The target is a DUF952 domain-containing protein from Streptomyces, or possibly one domain of it.

Target sequence: MLFHVVPLDDWLHAPDRPYAPRALAEEGFIPCTADEELALAVADAHFRDAVGPVMALMIDERRLDARVCWEPAPRIHGRVNRSAVAGMLEVRRDADGRAVEFALWS

Starting minibinder, 78 residues: MRLLEELSDEELDRIGEEVYREHSEHFAKYSPEAPVLQYEFYLKFYERHGGNIREKEFEFFLAFRYFYRKYREELRRR

Here is the predicted structure of the unmutated complex.
Amino acid sequence: MLFHVVPLDDWLHAPDRPYAPRALAEEGFIPCTADEELALAVADAHFRDAVGPVMALMIDERRLDARVCWEPAPRIHGRVNRSAVAGMLEVRRDADGRAVEFALWS
Amino acid sequence: MRLLEELSDEELDRIGEEVYREHSEHFAKYSPEAPVLQYEFYLKFYERHGGNIREKEFEFFLAFRYFYRKYREELRRR
């Protein structure tokens, strides 16, 4: 299971297409974590100022069309087919935007 | 905040339209189908928090509500 933190608006602005974040265009891969706790830390470190909801995608590598490299950390080397998302977590943030916990979304 | 039930549809639309116009470049990025899904997610988000969401989240919720209602109106004309 791979975890990827994304603002809702970035996930849904073009829902008819495979998911392709800016990081893919800029770095050639989509950064992920293999650990839910590390994904929460990523949300806290990098998404405090996100305007809308922040989500963590639960990506099943077995459903993913793109190649995954696991070393030094999990990275997806292509767009994410939406059928690869097995579930979603809401990043619950406090009034200051700090990521405090996950809540199951779907 | 549980302002959704305290305001008329006209007032909610006016607020949403105002936010949309203030952030027009942001909303120009969205595909035609996106407003439906975005509104549905924001509504669920609003309800799960009992209306206790940040002001900017509520403003964008109302902007997507405005988009959703205009998108549905356009579909009905066809």

The site on the target combines a helical stretch bearing L8, D9, L12 and H13, strand residues including M55, M88, E90 and R92, and loops carrying P15, V51, G52, P53 and W105. The binder meets it mainly with its third and fourth helices. All effects on binding described here come from computed structures, and neither the structures nor the outcomes have been measured. Each step changes the parent sequence, meaning the best design so far, and is compared with it.

Problem: Does the Q38I/F45W/E57D/F60Y variant gain or lose affinity compared with the starting design?

Solution: It gains a great deal of predicted affinity and becomes the parent sequence. On the binder's third helix, W45 keeps the old phenylalanine's contacts with target P53, E90 and W105, adds G52, and hydrogen bonds to E90, as its ring NH allows. Binder I38 still rests against target L12 but gives up a hydrogen bond to D9. On the fourth helix, D57 trades a salt bridge with target R93 for a hydrogen bond to the G52 backbone, while Y60 stays against target V51. The four changes share the credit.

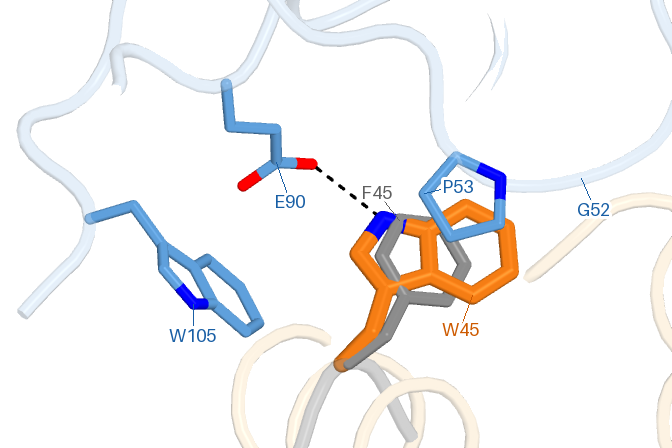
F45W beside target G52, P53, E90 and W105, with the old side chain gray, the new one orange and target residues blue. Dashes in these pictures mark polar contacts in a single prediction; the text follows the consensus of the predictions, so the two can differ.

Problem: Does F41V/W45F/D57P leave binding unchanged?

Solution: No, predicted binding falls sharply, and the parent sequence stays. The variant cannot be placed reliably, so its contacts are unknown. In the parent, F41 on the third helix touches target L8, P53, M55, M88 and W105. Valine has less reach, phenylalanine lacks the hydrogen bond donor of W45, and proline may disturb the fourth helix. Any of these could contribute.

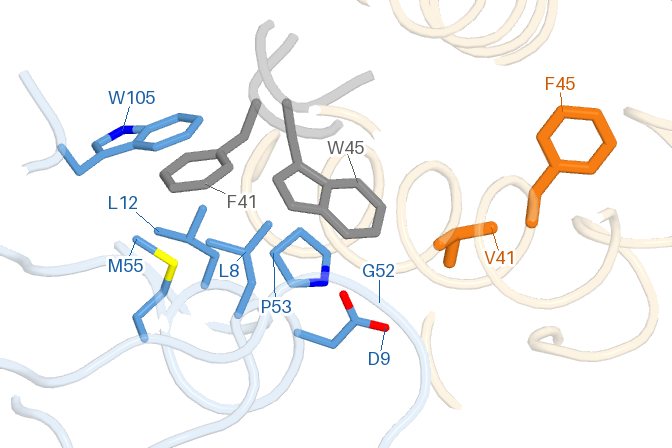
F41V and W45F laid onto the parent's pose, with target L8, D9, L12, G52, P53, M55 and W105.

Problem: Could F41I cost the binder some of its grip on the target?

Solution: Yes, the modelled grip loosens greatly, and the change is dropped. Isoleucine retains target L8 and W105 but misses P53, M55 and M88, and binder K44 loses its contacts with target W105 and S106. A side chain that branches next to the backbone may fit this helical position poorly.

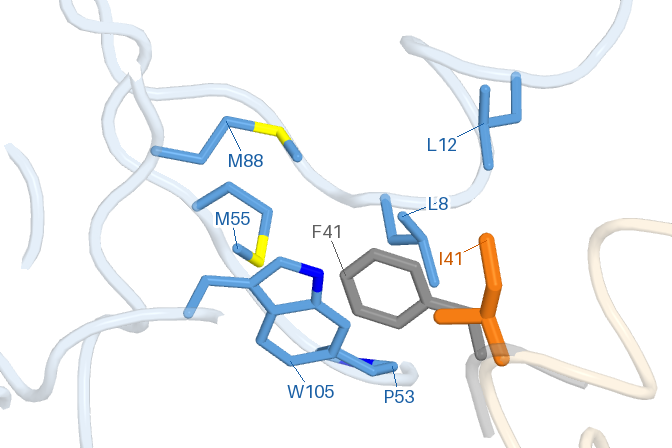
F41I among target L8, L12, P53, M55, M88 and W105.

Problem: Does K29N/F41L/H49M gain or lose affinity relative to the parent sequence?

Solution: It is predicted to lose affinity and is set aside. Binder L41 reaches only target L8 and W105. On the second helix, N29 merely grazes target H13, where lysine made fuller contact. On the third, M49 cannot replace the histidine's hydrogen bond to target E90. With three sets of contacts thinning together, the loss cannot be assigned to one.

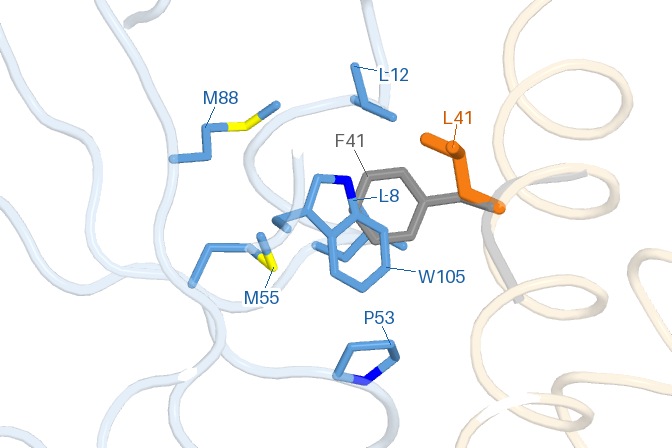
F41L among target L8, L12, P53, M55, M88 and W105.

Problem: Is binding the same after Y30Q?

Solution: Yes, computed binding is about the same, and the parent keeps Y30. Either side chain in this binder loop lies against target H13, which suggests that the contact does not require an aromatic ring. Binder H26 picks up a hydrogen bond to target D9, with no clear net benefit.

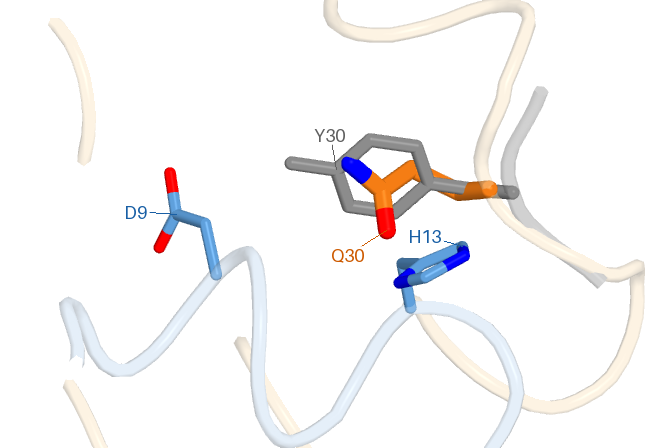
Y30Q beside target D9 and H13.

Problem: Might D57Y weaken the binder's hold?

Solution: Yes, the predicted hold is much weaker, so D57 stays. Tyrosine leans on target V51 but forfeits the hydrogen bond to the G52 backbone, and binder R54 loses its bond to the backbone of target A50. This target loop seems better served by a short hydrogen bond acceptor than by a bulky ring.

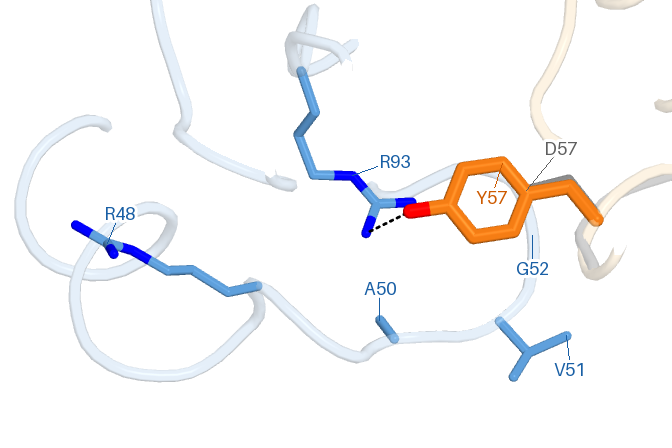
D57Y beside target R48, A50, V51, G52 and R93.

Problem: Does the F64W variant gain or lose affinity for the target?

Solution: It gains predicted affinity and becomes the parent sequence. Phenylalanine on the binder's fourth helix touches target D9 but has no donor to offer the carboxylate. Tryptophan preserves the contact and adds a hydrogen bond, a plausible source of the gain. Binder Y30 also settles against D9, and K29 gains a backbone hydrogen bond with target H13.

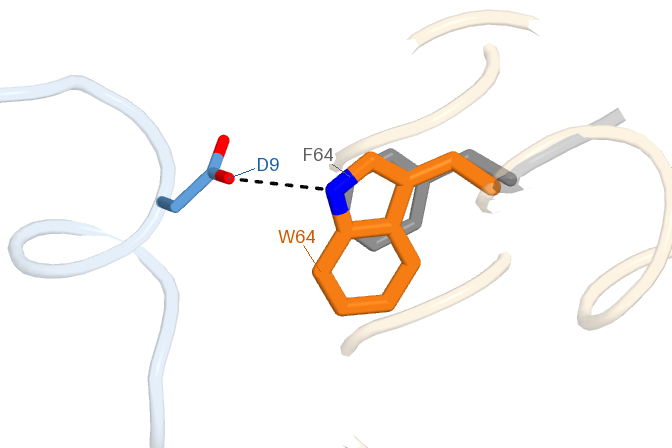
F64W beside target D9.

Problem: Does W45N leave binding as it was?

Solution: No, modelled binding goes down, and W45 is retained. Asparagine still touches target P53 and W105 but loses G52 and the hydrogen bond to E90. A new salt bridge from binder R48 to E90 does not make up the difference. The position appears to need tryptophan's reach as well as a donor.

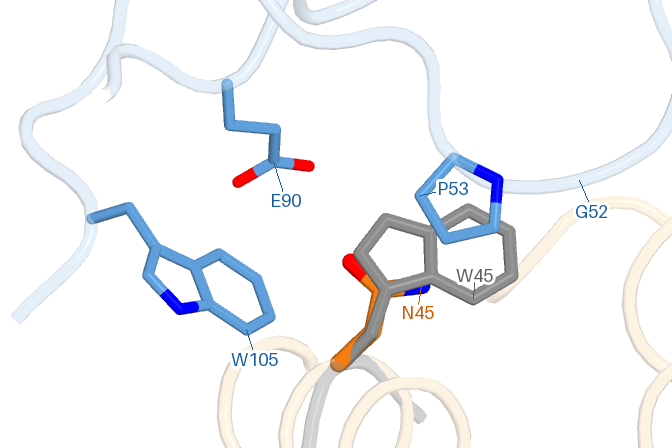
W45N beside target G52, P53, E90 and W105.

Problem: Could F41L on its own cost the binder some grip?

Solution: No, the predicted grip stays about as before, and the parent keeps F41. Leucine touches target L8 and L12, giving up P53, M55, M88 and W105. New hydrogen bonds from binder H26 to target D9 and from binder R48 to the target W105 backbone may compensate. The contrast with isoleucine, though tested in an earlier parent, suggests that shape matters more here than breadth of contact.

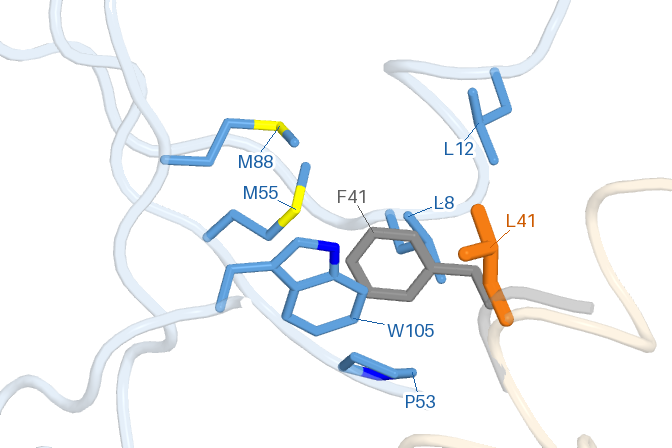
F41L with target L8, L12, P53, M55, M88 and W105.

Problem: Is affinity gained or lost with L3K/H26Y/L62I?

Solution: Predicted affinity is gained, and all three changes enter the parent sequence. On the binder's second helix, H26 has no lasting target contact, whereas the longer Y26 lies against target D9 and V51 and hydrogen bonds to D9. Binder positions 3 and 62 make no consistent contact before or after. Y26 offers the most visible explanation, but this step does not isolate it.

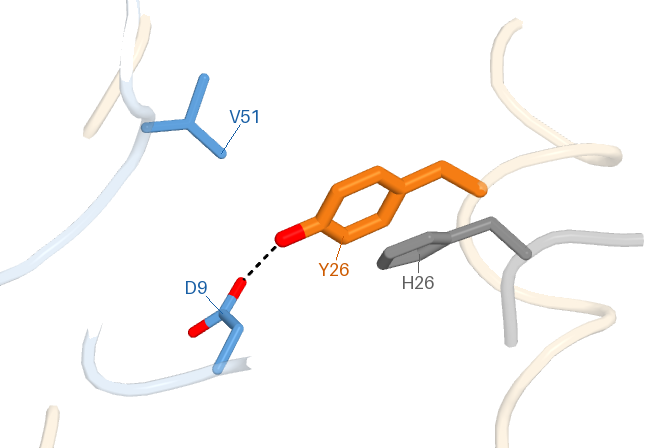
H26Y beside target D9 and V51.

Problem: Does Y42D leave binding unchanged?

Solution: No, computed binding drops steeply, and the change is discarded. From the binder's third helix, Y42 touches target L8, D9, G52 and P53 and hydrogen bonds to D9. Aspartate keeps only the packing against P53 and puts a negative charge near D9. Lost packing and repulsion in place of a hydrogen bond probably both hurt.

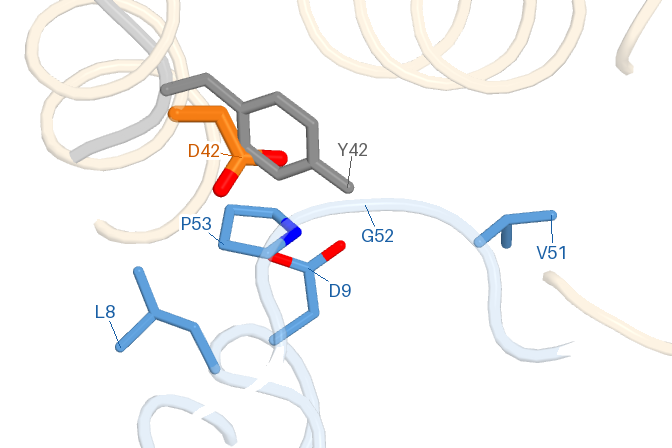
Y42D among target L8, D9, V51, G52 and P53.

Problem: Could F41M/H49R/D57L loosen the binder's grip?

Solution: Yes, the modelled grip loosens greatly, and the parent stands. Binder M41 reaches target L8, L12 and W105 but misses P53, M55 and M88. R49 forms a salt bridge with target E90 while approaching the similarly charged R92. L57 touches target V51 and loses the bond to G52. The binder also shifts, and its Y42 loses the hydrogen bond to target D9, so the effects extend beyond the changed positions.

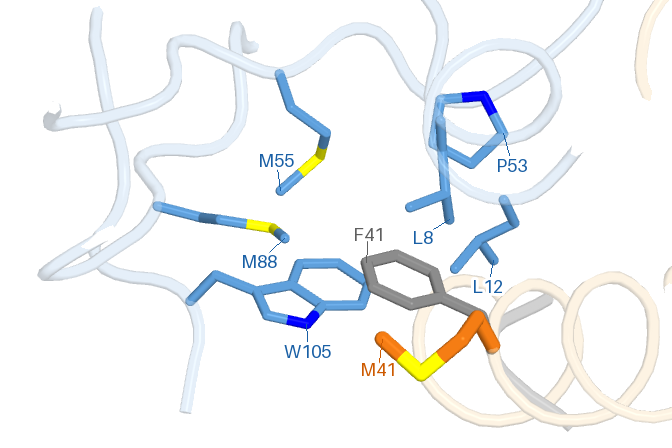
F41M among target L8, L12, P53, M55, M88 and W105.

Problem: Does F41Q/H49R/R72M gain or lose affinity against the parent sequence?

Solution: It loses predicted affinity and is not carried forward. Binder Q41 touches target L8 and hydrogen bonds to W105, but brings a polar amide to a largely hydrophobic patch. R49 again pairs with target E90 close to R92, which may offset the attraction. Position 72, on the binder's fourth helix, has no regular target contact in either form. The separate costs are unresolved.

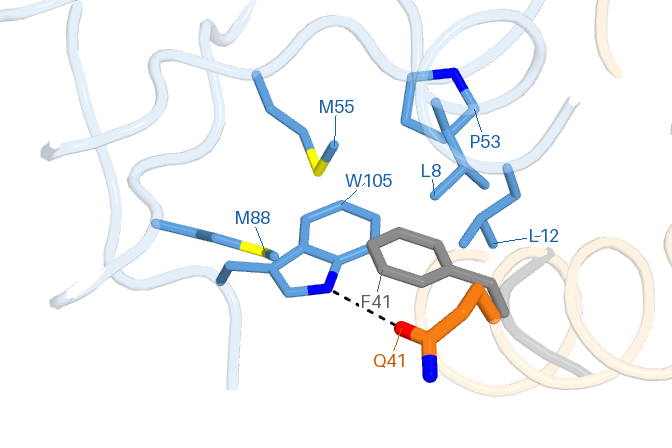
F41Q among target L8, L12, P53, M55, M88 and W105.

Problem: With Y26 now in the parent sequence, does F41L leave binding unchanged?

Solution: Yes, predicted binding is essentially unchanged, and F41 remains. Leucine now touches only target L8, while binder R48 again gains a hydrogen bond to the target W105 backbone. The contacts do not fully explain why losing so much packing costs so little.

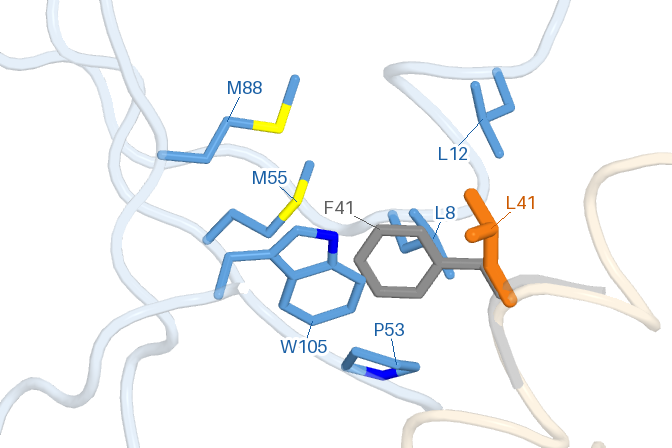
F41L beside target L8, L12, P53, M55, M88 and W105.

Problem: Could L37V/F41Q/R54W/W64N cost the binder some of its hold?

Solution: Yes, the expected hold is far weaker, and none of the changes is kept. On the binder's third helix, V37 retains target L12 but misses P15, and Q41 again gives up P53, M55 and M88. In the following loop, W54 lies against target D94 and A95 without arginine's bond to the A50 backbone. N64 only brushes target D9, losing that hydrogen bond too. Several losses probably add up.

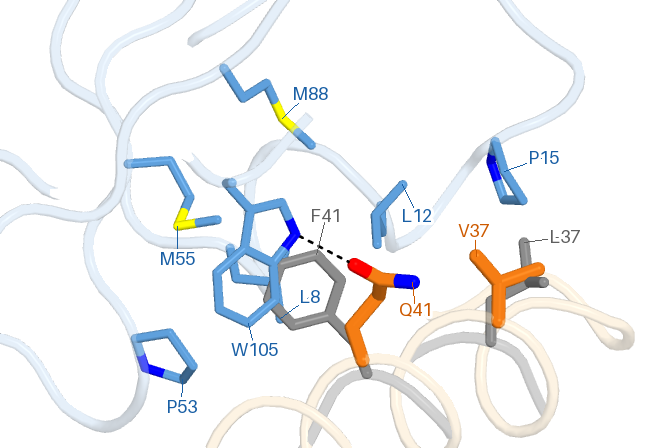
F41Q and L37V with target L8, L12, P15, P53, M55, M88 and W105.

Problem: Does the I38N/K56Y/D57K variant gain or lose affinity?

Solution: It suffers a large predicted loss, and the parent stays. No dependable bound arrangement emerges, so only the old contacts offer clues. Binder I38 and K56 lie against target L12 and V51 respectively, and D57 bonds to the target G52 backbone. A lysine side chain cannot accept that bond, though the other changes may matter as well.

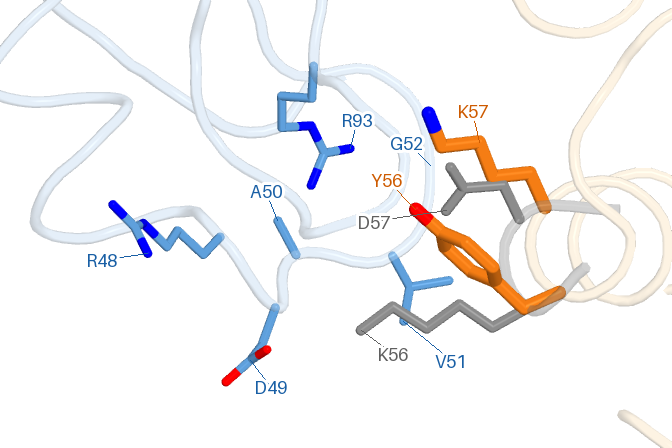
K56Y and D57K with target R48, D49, A50, V51, G52 and R93.

Problem: Is binding unchanged by I38N/H49A/K56N/Y60H?

Solution: No, computed binding falls a long way, and the variant is dropped. Binder N38 and H60 both hydrogen bond to target D9 while keeping their respective contacts with L12 and V51. However, A49 loses target E90 and R92, N56 scarcely reaches target V51, and binder F41 slips off target P53 and M55. Extra bonds to D9 apparently cannot repay the losses elsewhere.

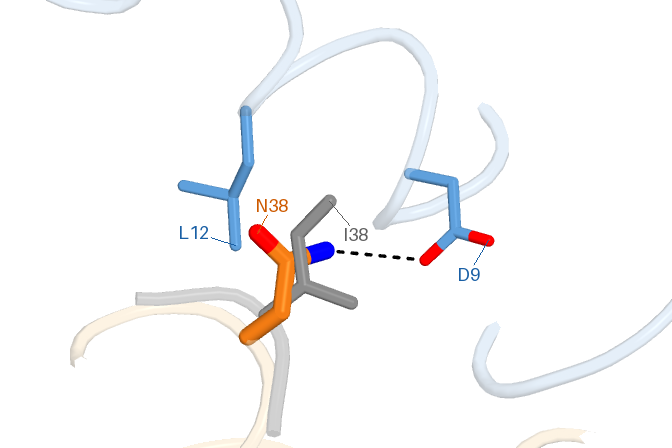
I38N beside target D9 and L12.

The best design is the parent sequence established in the tenth step. It carries L3K/H26Y/Q38I/F45W/E57D/F60Y/L62I/F64W, has a confidently modelled interface, and is predicted to bind far better than the start.

Final sequence: MRKLEELSDEELDRIGEEVYREHSEYFAKYSPEAPVLIYEFYLKWYERHGGNIREKDFEYFIAWRYFYRKYREELRRR

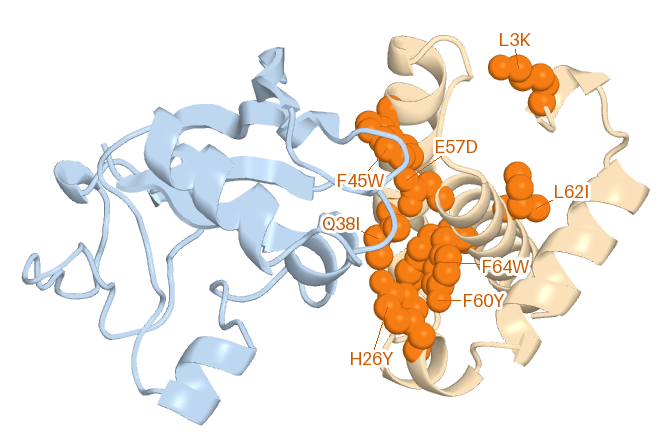
The whole final complex, with the target pale blue, the binder pale orange and side chains that differ from the start as orange spheres.

For this target, the predictions favor aromatic side chains that both pack and donate a hydrogen bond to an acidic residue. Binder Y26, Y42 and W64 surround target D9, while W45 and H49 engage target E90. Single changes support Y42, W45 and W64 most directly. A short acceptor such as aspartate is favored at binder position 57, facing the target G52 backbone. At position 41, phenylalanine or leucine suits the hydrophobic patch around target L8. Binder L37 and I38 cover target L12, and K56 and Y60 cover target V51, although none was tested alone. Binder position 30 accepts tyrosine or glutamine.

The predictions argue against a negative charge at binder position 42, isoleucine at 41, a short amide at 45 and a bulky ring at 57. Less directly, they also discourage valine or glutamine at 41 and arginine at 49, beside target R92.